Substitutions in a helical minibinder against thioredoxin

The target is thioredoxin from Callosobruchus maculatus: MVTPVKGKEELESHLRSAGKKLVVVEFYASWCHTCQKMGQKFEEVKNEFPDVIFLKVDVDENVELSQEYEITNMPTYILFKRNEVVGSFTGNKVETLSKLITQKLLGQN

The starting binder has 94 residues: SAEETKREMSRLHREVRELLLVVIREGDPEVREEARADLELMEKRFAAFLEVIRDEPDDEDAVDQAWDALLMAVFYASAKYPDVARAMERFARQ

A model of the two together, with the target as the first chain:
Amino acid sequence: MVTPVKGKEELESHLRSAGKKLVVVEFYASWCHTCQKMGQKFEEVKNEFPDVIFLKVDVDENVELSQEYEITNMPTYILFKRNEVVGSFTGNKVETLSKLITQKLLGQN
Amino acid sequence: SAEETKREMSRLHREVRELLLVVIREGDPEVREEARADLELMEKRFAAFLEVIRDEPDDEDAVDQAWDALLMAVFYASAKYPDVARAMERFARQ
Repeated sequence: MVTPVKGKEELESHLRSAGKKLVVVEFYASWCHTCQKMGQKFEEVKNEFPDVIFLKVDVDENVELSQEYEITNMPTYILFKRNEVVGSFTGNKVETLSKLITQKLLGQN
Repeated sequence: SAEETKREMSRLHREVRELLLVVIREGDPEVREEARADLELMEKRFAAFLEVIRDEPDDEDAVDQAWDALLMAVFYASAKYPDVARAMERFARQ
């Protein structure tokens, strides 16, 4: 299961403890229909990449994080490496997300 | 269904519109100006949502995208206006 995150401090703790691993953070909400349809597909992506850390942020519980990362549409996936944003993707095309993850893994190995 | 989706969103839109109009009427000058901008964005997104429901009711991706875009505007308004936050919370719990 993808790990839920509550608040900026918890997110930063995950990013610090990830070391060199890629971290993928999903921004979502229960009222977002695109997010609902993406849910199972995102779990399949997680299983495809066992060495990647997957987190999820519910914007209803994390308004400040949604503002900080300027989330304007959902779902939005932000990729981190070594505590820095290295990419992002918004939408429902799971194959595009998987391709982006692969690109970031290959470029940093 | 598209009709149920339209009905649900129209109800929320009407409630939030009325709440924003109160802020526009009664707020300090800067708050009123910000609330007018928030209302204007929401009205544009609601109009676009209605067009999708009218013209492409069976295109689930288009309907979902219009729904999500409109609710994103309401969500950020809810961060500024407590009454909107309560309306959004009730809507999300349905």

The site centres on target Trp31, Cys32, His33 and Thr34, part of thioredoxin's redox motif. It extends to Lys37, a helical patch from Val59 to Gln67, the loop from Ile71 to Met74, and Asn92. The binder meets it mainly through helix 3. All structures and binding outcomes here are computed, not measured. Each design is compared with the best so far, the incumbent, and substitutions are always in the binder.

The first design, p.Phe75Leu, is strongly disfavored by the calculation. Phe75, in helix 3, lies against target Trp31, Val59 and Val63. Leucine keeps these partners and adds target Asp60, so the contacts alone do not explain the loss. A broad, flat ring may fill this hydrophobic patch better than a smaller, branched side chain.

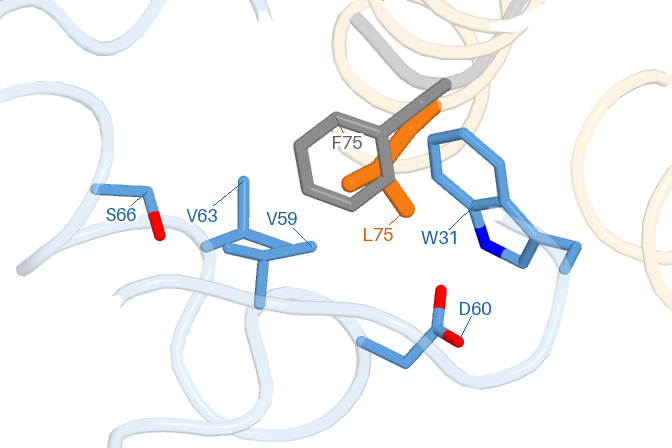
The p.Phe75Leu site with target Trp31, Val59, Asp60 and Val63, showing the old side chain in gray, the new in orange and target residues in blue. In every panel, a dashed line is a polar contact in that particular model; a bond that most other predictions lack is treated as absent in the text.

The substitution p.Asp68Pro comes out far behind in the prediction. Asp68, also in helix 3, rests against target Cys32 and hydrogen-bonds to the backbone of His33 and Thr34 and to the Thr34 side chain. A carboxylate suits such a spot, where a helix begins and backbone NH groups need partners. Proline makes none of these bonds and only grazes the target, while binder Asp64 loses hold of His33. Proline may also strain the helix.

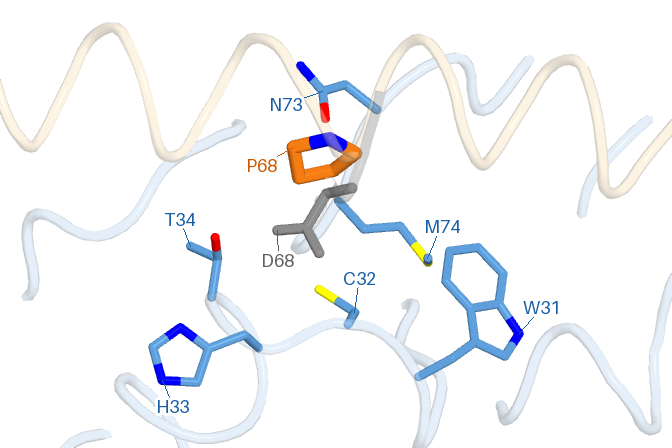
Binder p.Asp68Pro with target Cys32, His33 and Thr34.

In helix 4, p.Ala92Met is predicted to boost binding. Alanine makes no lasting contact, whereas the longer, flexible methionine reaches target Trp31, probably burying more of its indole ring. Elsewhere, binder Arg45 gains a hydrogen bond to the backbone of target Thr72, Asp61 gains one to target Asn92, and Phe75 now touches target Asp60. This design becomes the incumbent.

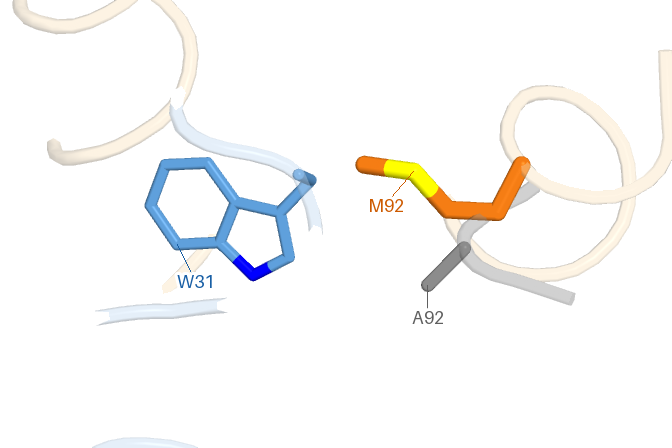
Binder p.Ala92Met with target Trp31.

With p.Glu60Pro, the prediction is essentially unchanged. Glu60, early in helix 3, forms a salt bridge with target Lys37, which proline only brushes. Binder Asp61 picks up a bridge to that lysine, perhaps compensating.

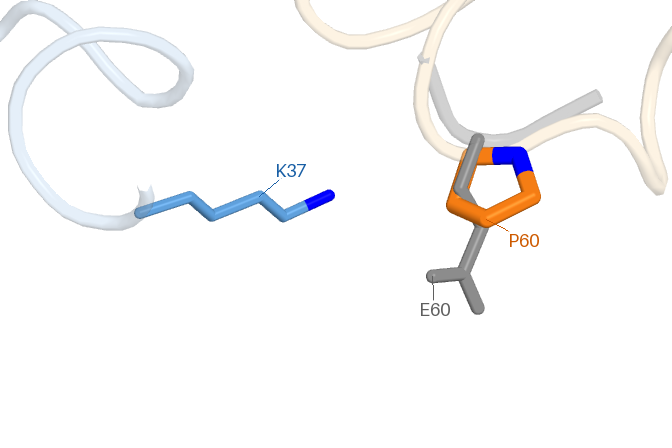
Binder p.Glu60Pro with target Lys37.

The design with p.Phe75Tyr is expected to be a much weaker binder. The ring still meets target Trp31, Val59 and Val63, and its hydroxyl hydrogen-bonds to the Val59 backbone and Ser66. However, contact with target Asp60 goes, and binder Tyr76 loses a hydrogen bond to Ser66. The hydroxyl may crowd the patch, or cost more to strip of water than its bonds repay.

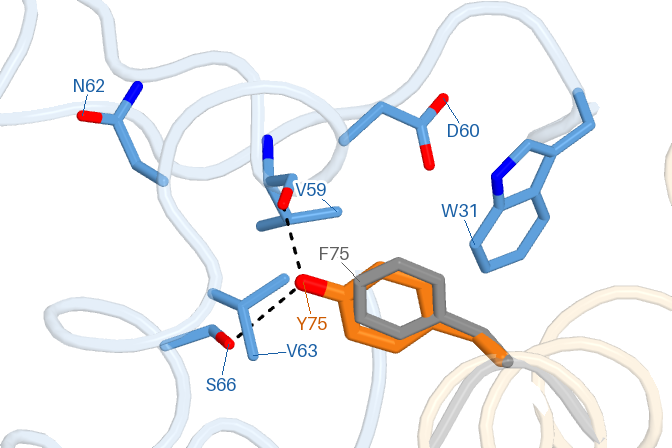
Binder p.Phe75Tyr with target Trp31, Val59, Val63 and Ser66.

The calculation scarcely distinguishes p.Glu60Val from the incumbent. Uncharged valine cannot keep the salt bridge to target Lys37 and hardly reaches it. Binder Asp61 again pairs with the lysine, this time giving up its hydrogen bond to target Asn92.

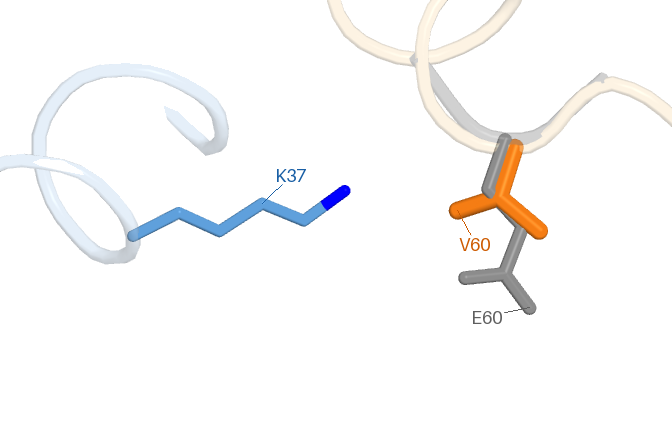
Binder p.Glu60Val with target Lys37.

In helix 3, p.Trp67Arg comes out ahead in the prediction. In the incumbent, Trp67 only leans on target His33, lacking the hydrogen bond to the Trp31 backbone that it makes in the starting model. Arginine keeps the His33 contact and supplies that bond, plausibly because its flexible chain positions a donor more easily than a rigid indole does. The new incumbent carries both Met92 and Arg67.

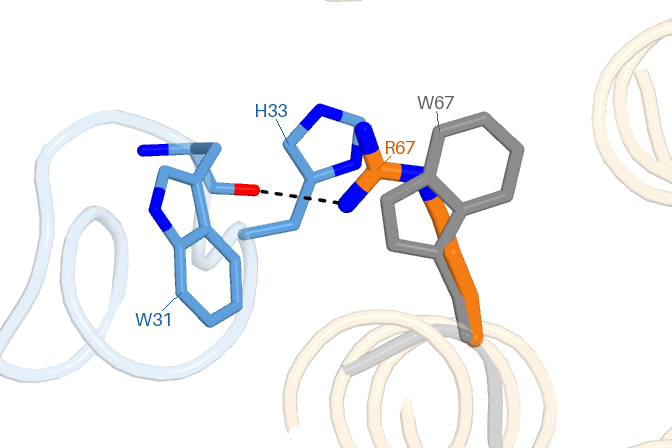
Binder p.Trp67Arg with target Trp31 and His33.

The charge reversal p.Arg14Glu is neutral in the calculation. This position is in helix 1, and neither side chain engages the target.

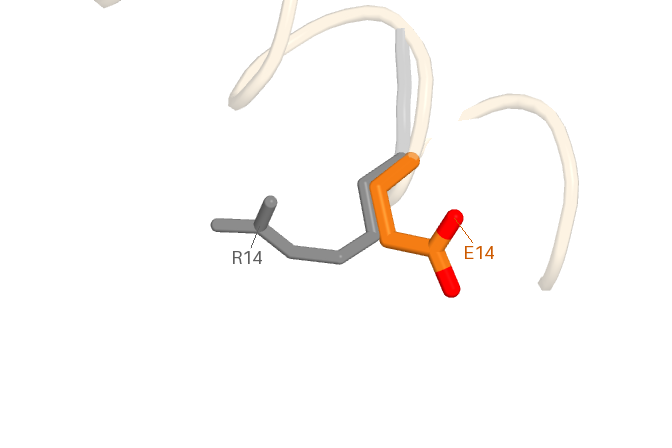
Binder p.Arg14Glu, with no target residue near enough to draw.

For p.Phe75Arg, the result is a large predicted loss. Arginine touches target Trp31, hydrogen-bonds to the Val59 backbone and forms a salt bridge with target Asp60, but gives up the ring's packing against Val59 and Val63. Binder Tyr76 also loses its hold on Ser66. New polar bonds appear to be a poor trade for that nonpolar fit.

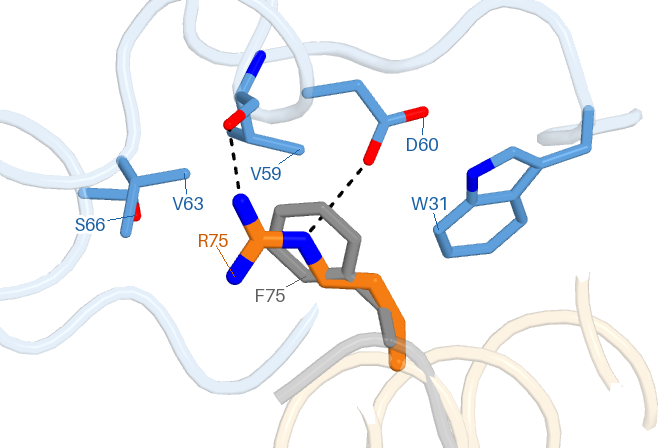
Binder p.Phe75Arg with target Trp31, Val59, Asp60 and Val63.

In helix 4, p.Ala85Gly comes out level in the prediction. Neither residue stays in contact with the target, and glycine's usual cost to a helix does not show.

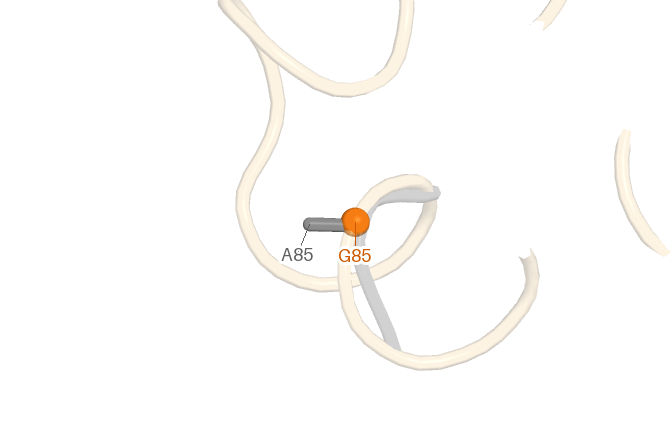
Binder p.Ala85Gly, with no target residue in drawing range.

The substitution p.Arg11Glu leaves predicted binding about where it was. Both side chains sit on helix 1 without a target partner, so their charge seems to matter little.

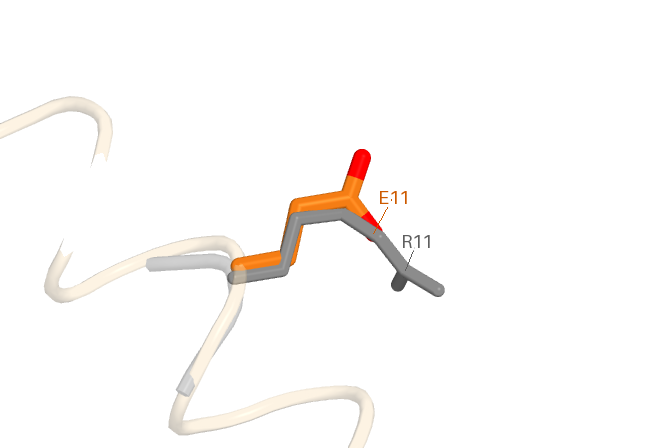
Binder p.Arg11Glu, with no target residue close enough to show.

The calculation is indifferent to p.Met9Ile. One hydrophobic residue replaces another in helix 1, and neither takes part in the interface.

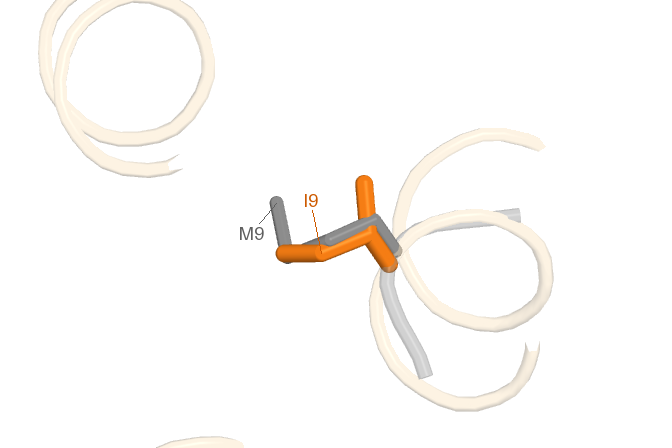
Binder p.Met9Ile, too far from the target for any of its residues to be drawn.

Near the start of helix 1, p.Glu3Arg brings no clear predicted change. Acidic or basic, this residue forms no persistent contact with the target.

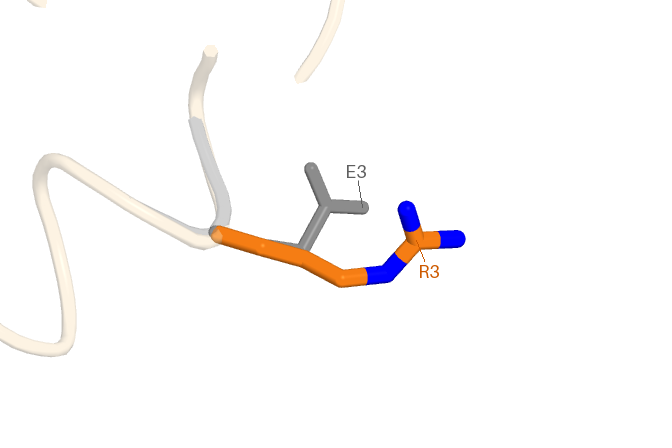
Binder p.Glu3Arg, with no target residue nearby to display.

The design with p.Glu60Tyr is expected to bind about as well as the incumbent. Tyrosine skims target Lys37, and no replacement salt bridge appears. Compensation by binder Asp61 therefore cannot be the whole reason this position tolerates change. More likely the Glu60 bridge contributes little, as is common for exposed ion pairs.

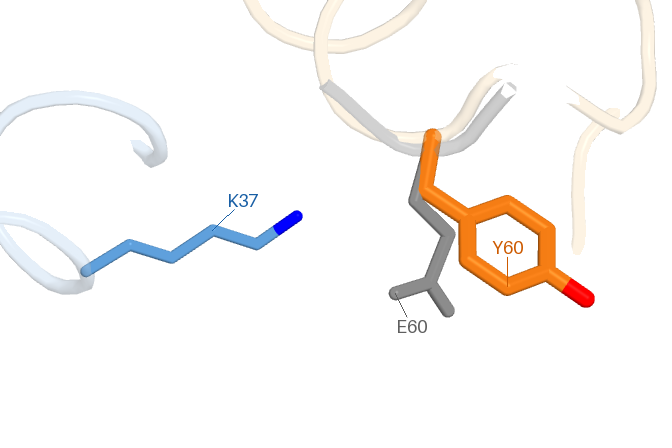
Binder p.Glu60Tyr with target Lys37.

The substitution p.Phe75Gln is predicted to diminish binding sharply. Glutamine touches target Trp31 and hydrogen-bonds to target Asp60, but leaves both valines. Binder Met72 and Ala79 pick up Val59 and Val63 respectively, while Met72 loses target Ile71 and Tyr76 loses a bond to Ser66. Taken with leucine, tyrosine and arginine, this suggests that the patch needs both the shape and the nonpolar character of phenylalanine.

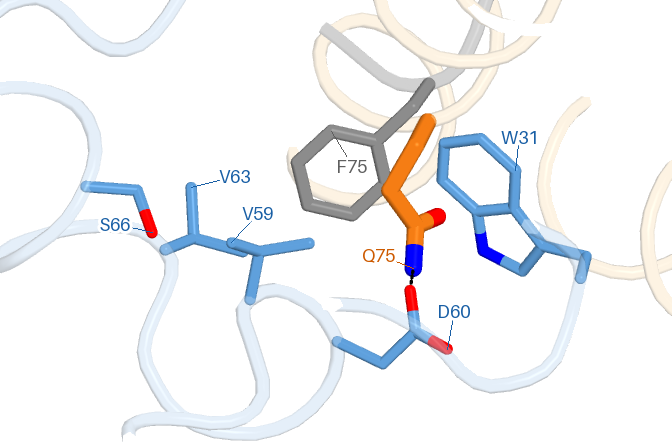
Binder p.Phe75Gln with target Trp31, Val59, Asp60 and Val63.

The calculation heavily disfavors p.Asp68Phe. The complex cannot be modelled reliably, so its contacts are unknown. Like proline, phenylalanine cannot accept the hydrogen bonds that aspartate takes from target His33 and Thr34, which is the likely common cause. Its bulk may add to the problem.

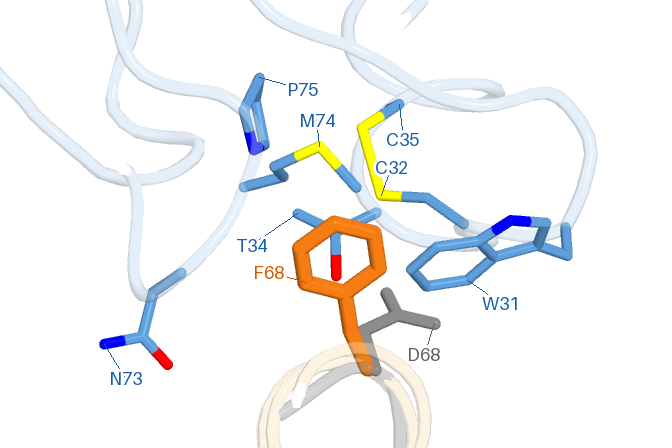
Binder p.Asp68Phe, overlaid on the earlier design's pose, with target Trp31, Cys32, Thr34 and Met74.

In helix 3, p.Leu71Thr gives a predicted loss. Threonine still touches target Trp31, as leucine does, but is shorter, more polar and less suited to a helix. Binder Asp64 and Arg67 lose their hydrogen bonds to His33 and the Trp31 backbone respectively, and Tyr76 no longer rests against Ser66. Leucine may thus help seat the whole helix.

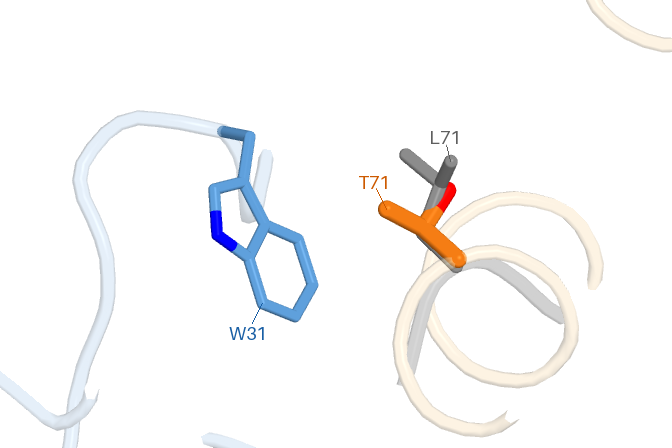
Binder p.Leu71Thr with target Trp31.

The design with p.Ala69Ser roughly ties with the incumbent in the prediction. Ala69, in helix 3, lightly touches target Asn73, and serine hydrogen-bonds to it. That bond may simply replace one with water, and the substitution is not kept.

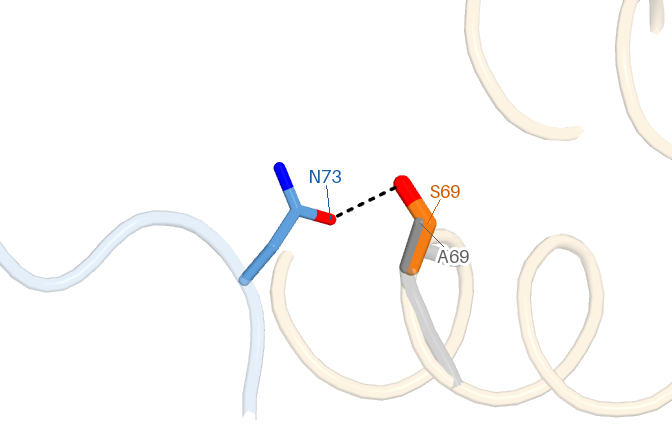
Binder p.Ala69Ser with target Asn73.

The best design overall carries p.Ala92Met and p.Trp67Arg. Its interface is modelled with confidence, and it is expected to be a much stronger binder than the starting design.

Its sequence is: SAEETKREMSRLHREVRELLLVVIREGDPEVREEARADLELMEKRFAAFLEVIRDEPDDEDAVDQARDALLMAVFYASAKYPDVARAMERFMRQ

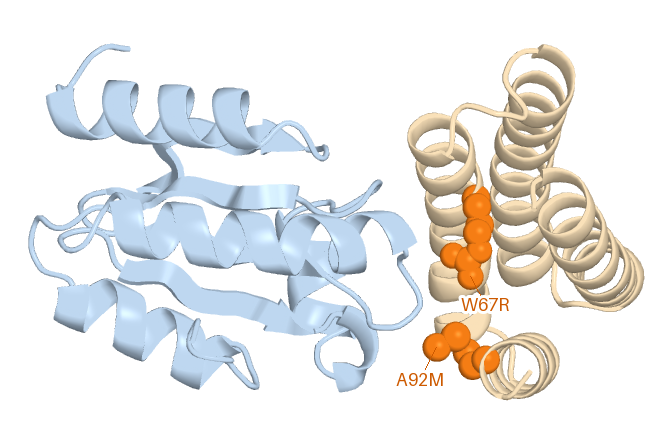
The whole final complex, with the target in pale blue, the binder in pale orange and side chains that differ from the start as orange spheres.

The predictions favor a binder that surrounds target Trp31 with nonpolar side chains, here Leu71, Met72, Phe75, Met88 and Met92. Binder position 75 wants a plain aromatic ring spanning Trp31, Val59 and Val63, position 71 prefers leucine to threonine, and position 92 benefits from a side chain long enough to reach the indole. They also favor a small hydrogen-bond acceptor, aspartate, at binder position 68 facing target His33 and Thr34, and arginine at 67 to rest on His33 and bond to the Trp31 backbone. Binder Asp64 engages target His33 and Lys37, Met72 lines the loop from Ile71 to Met74, and Tyr76 meets target Ser66, Gln67 and Ile71, though none of these binder residues is tested by substitution.

The calculation argues against shrinking Phe75 or making it polar, even for extra hydrogen bonds, and against replacing Asp68 with a residue that cannot accept them. It is largely indifferent to the changes tried at binder positions 60, 69 and 85 and along helix 1.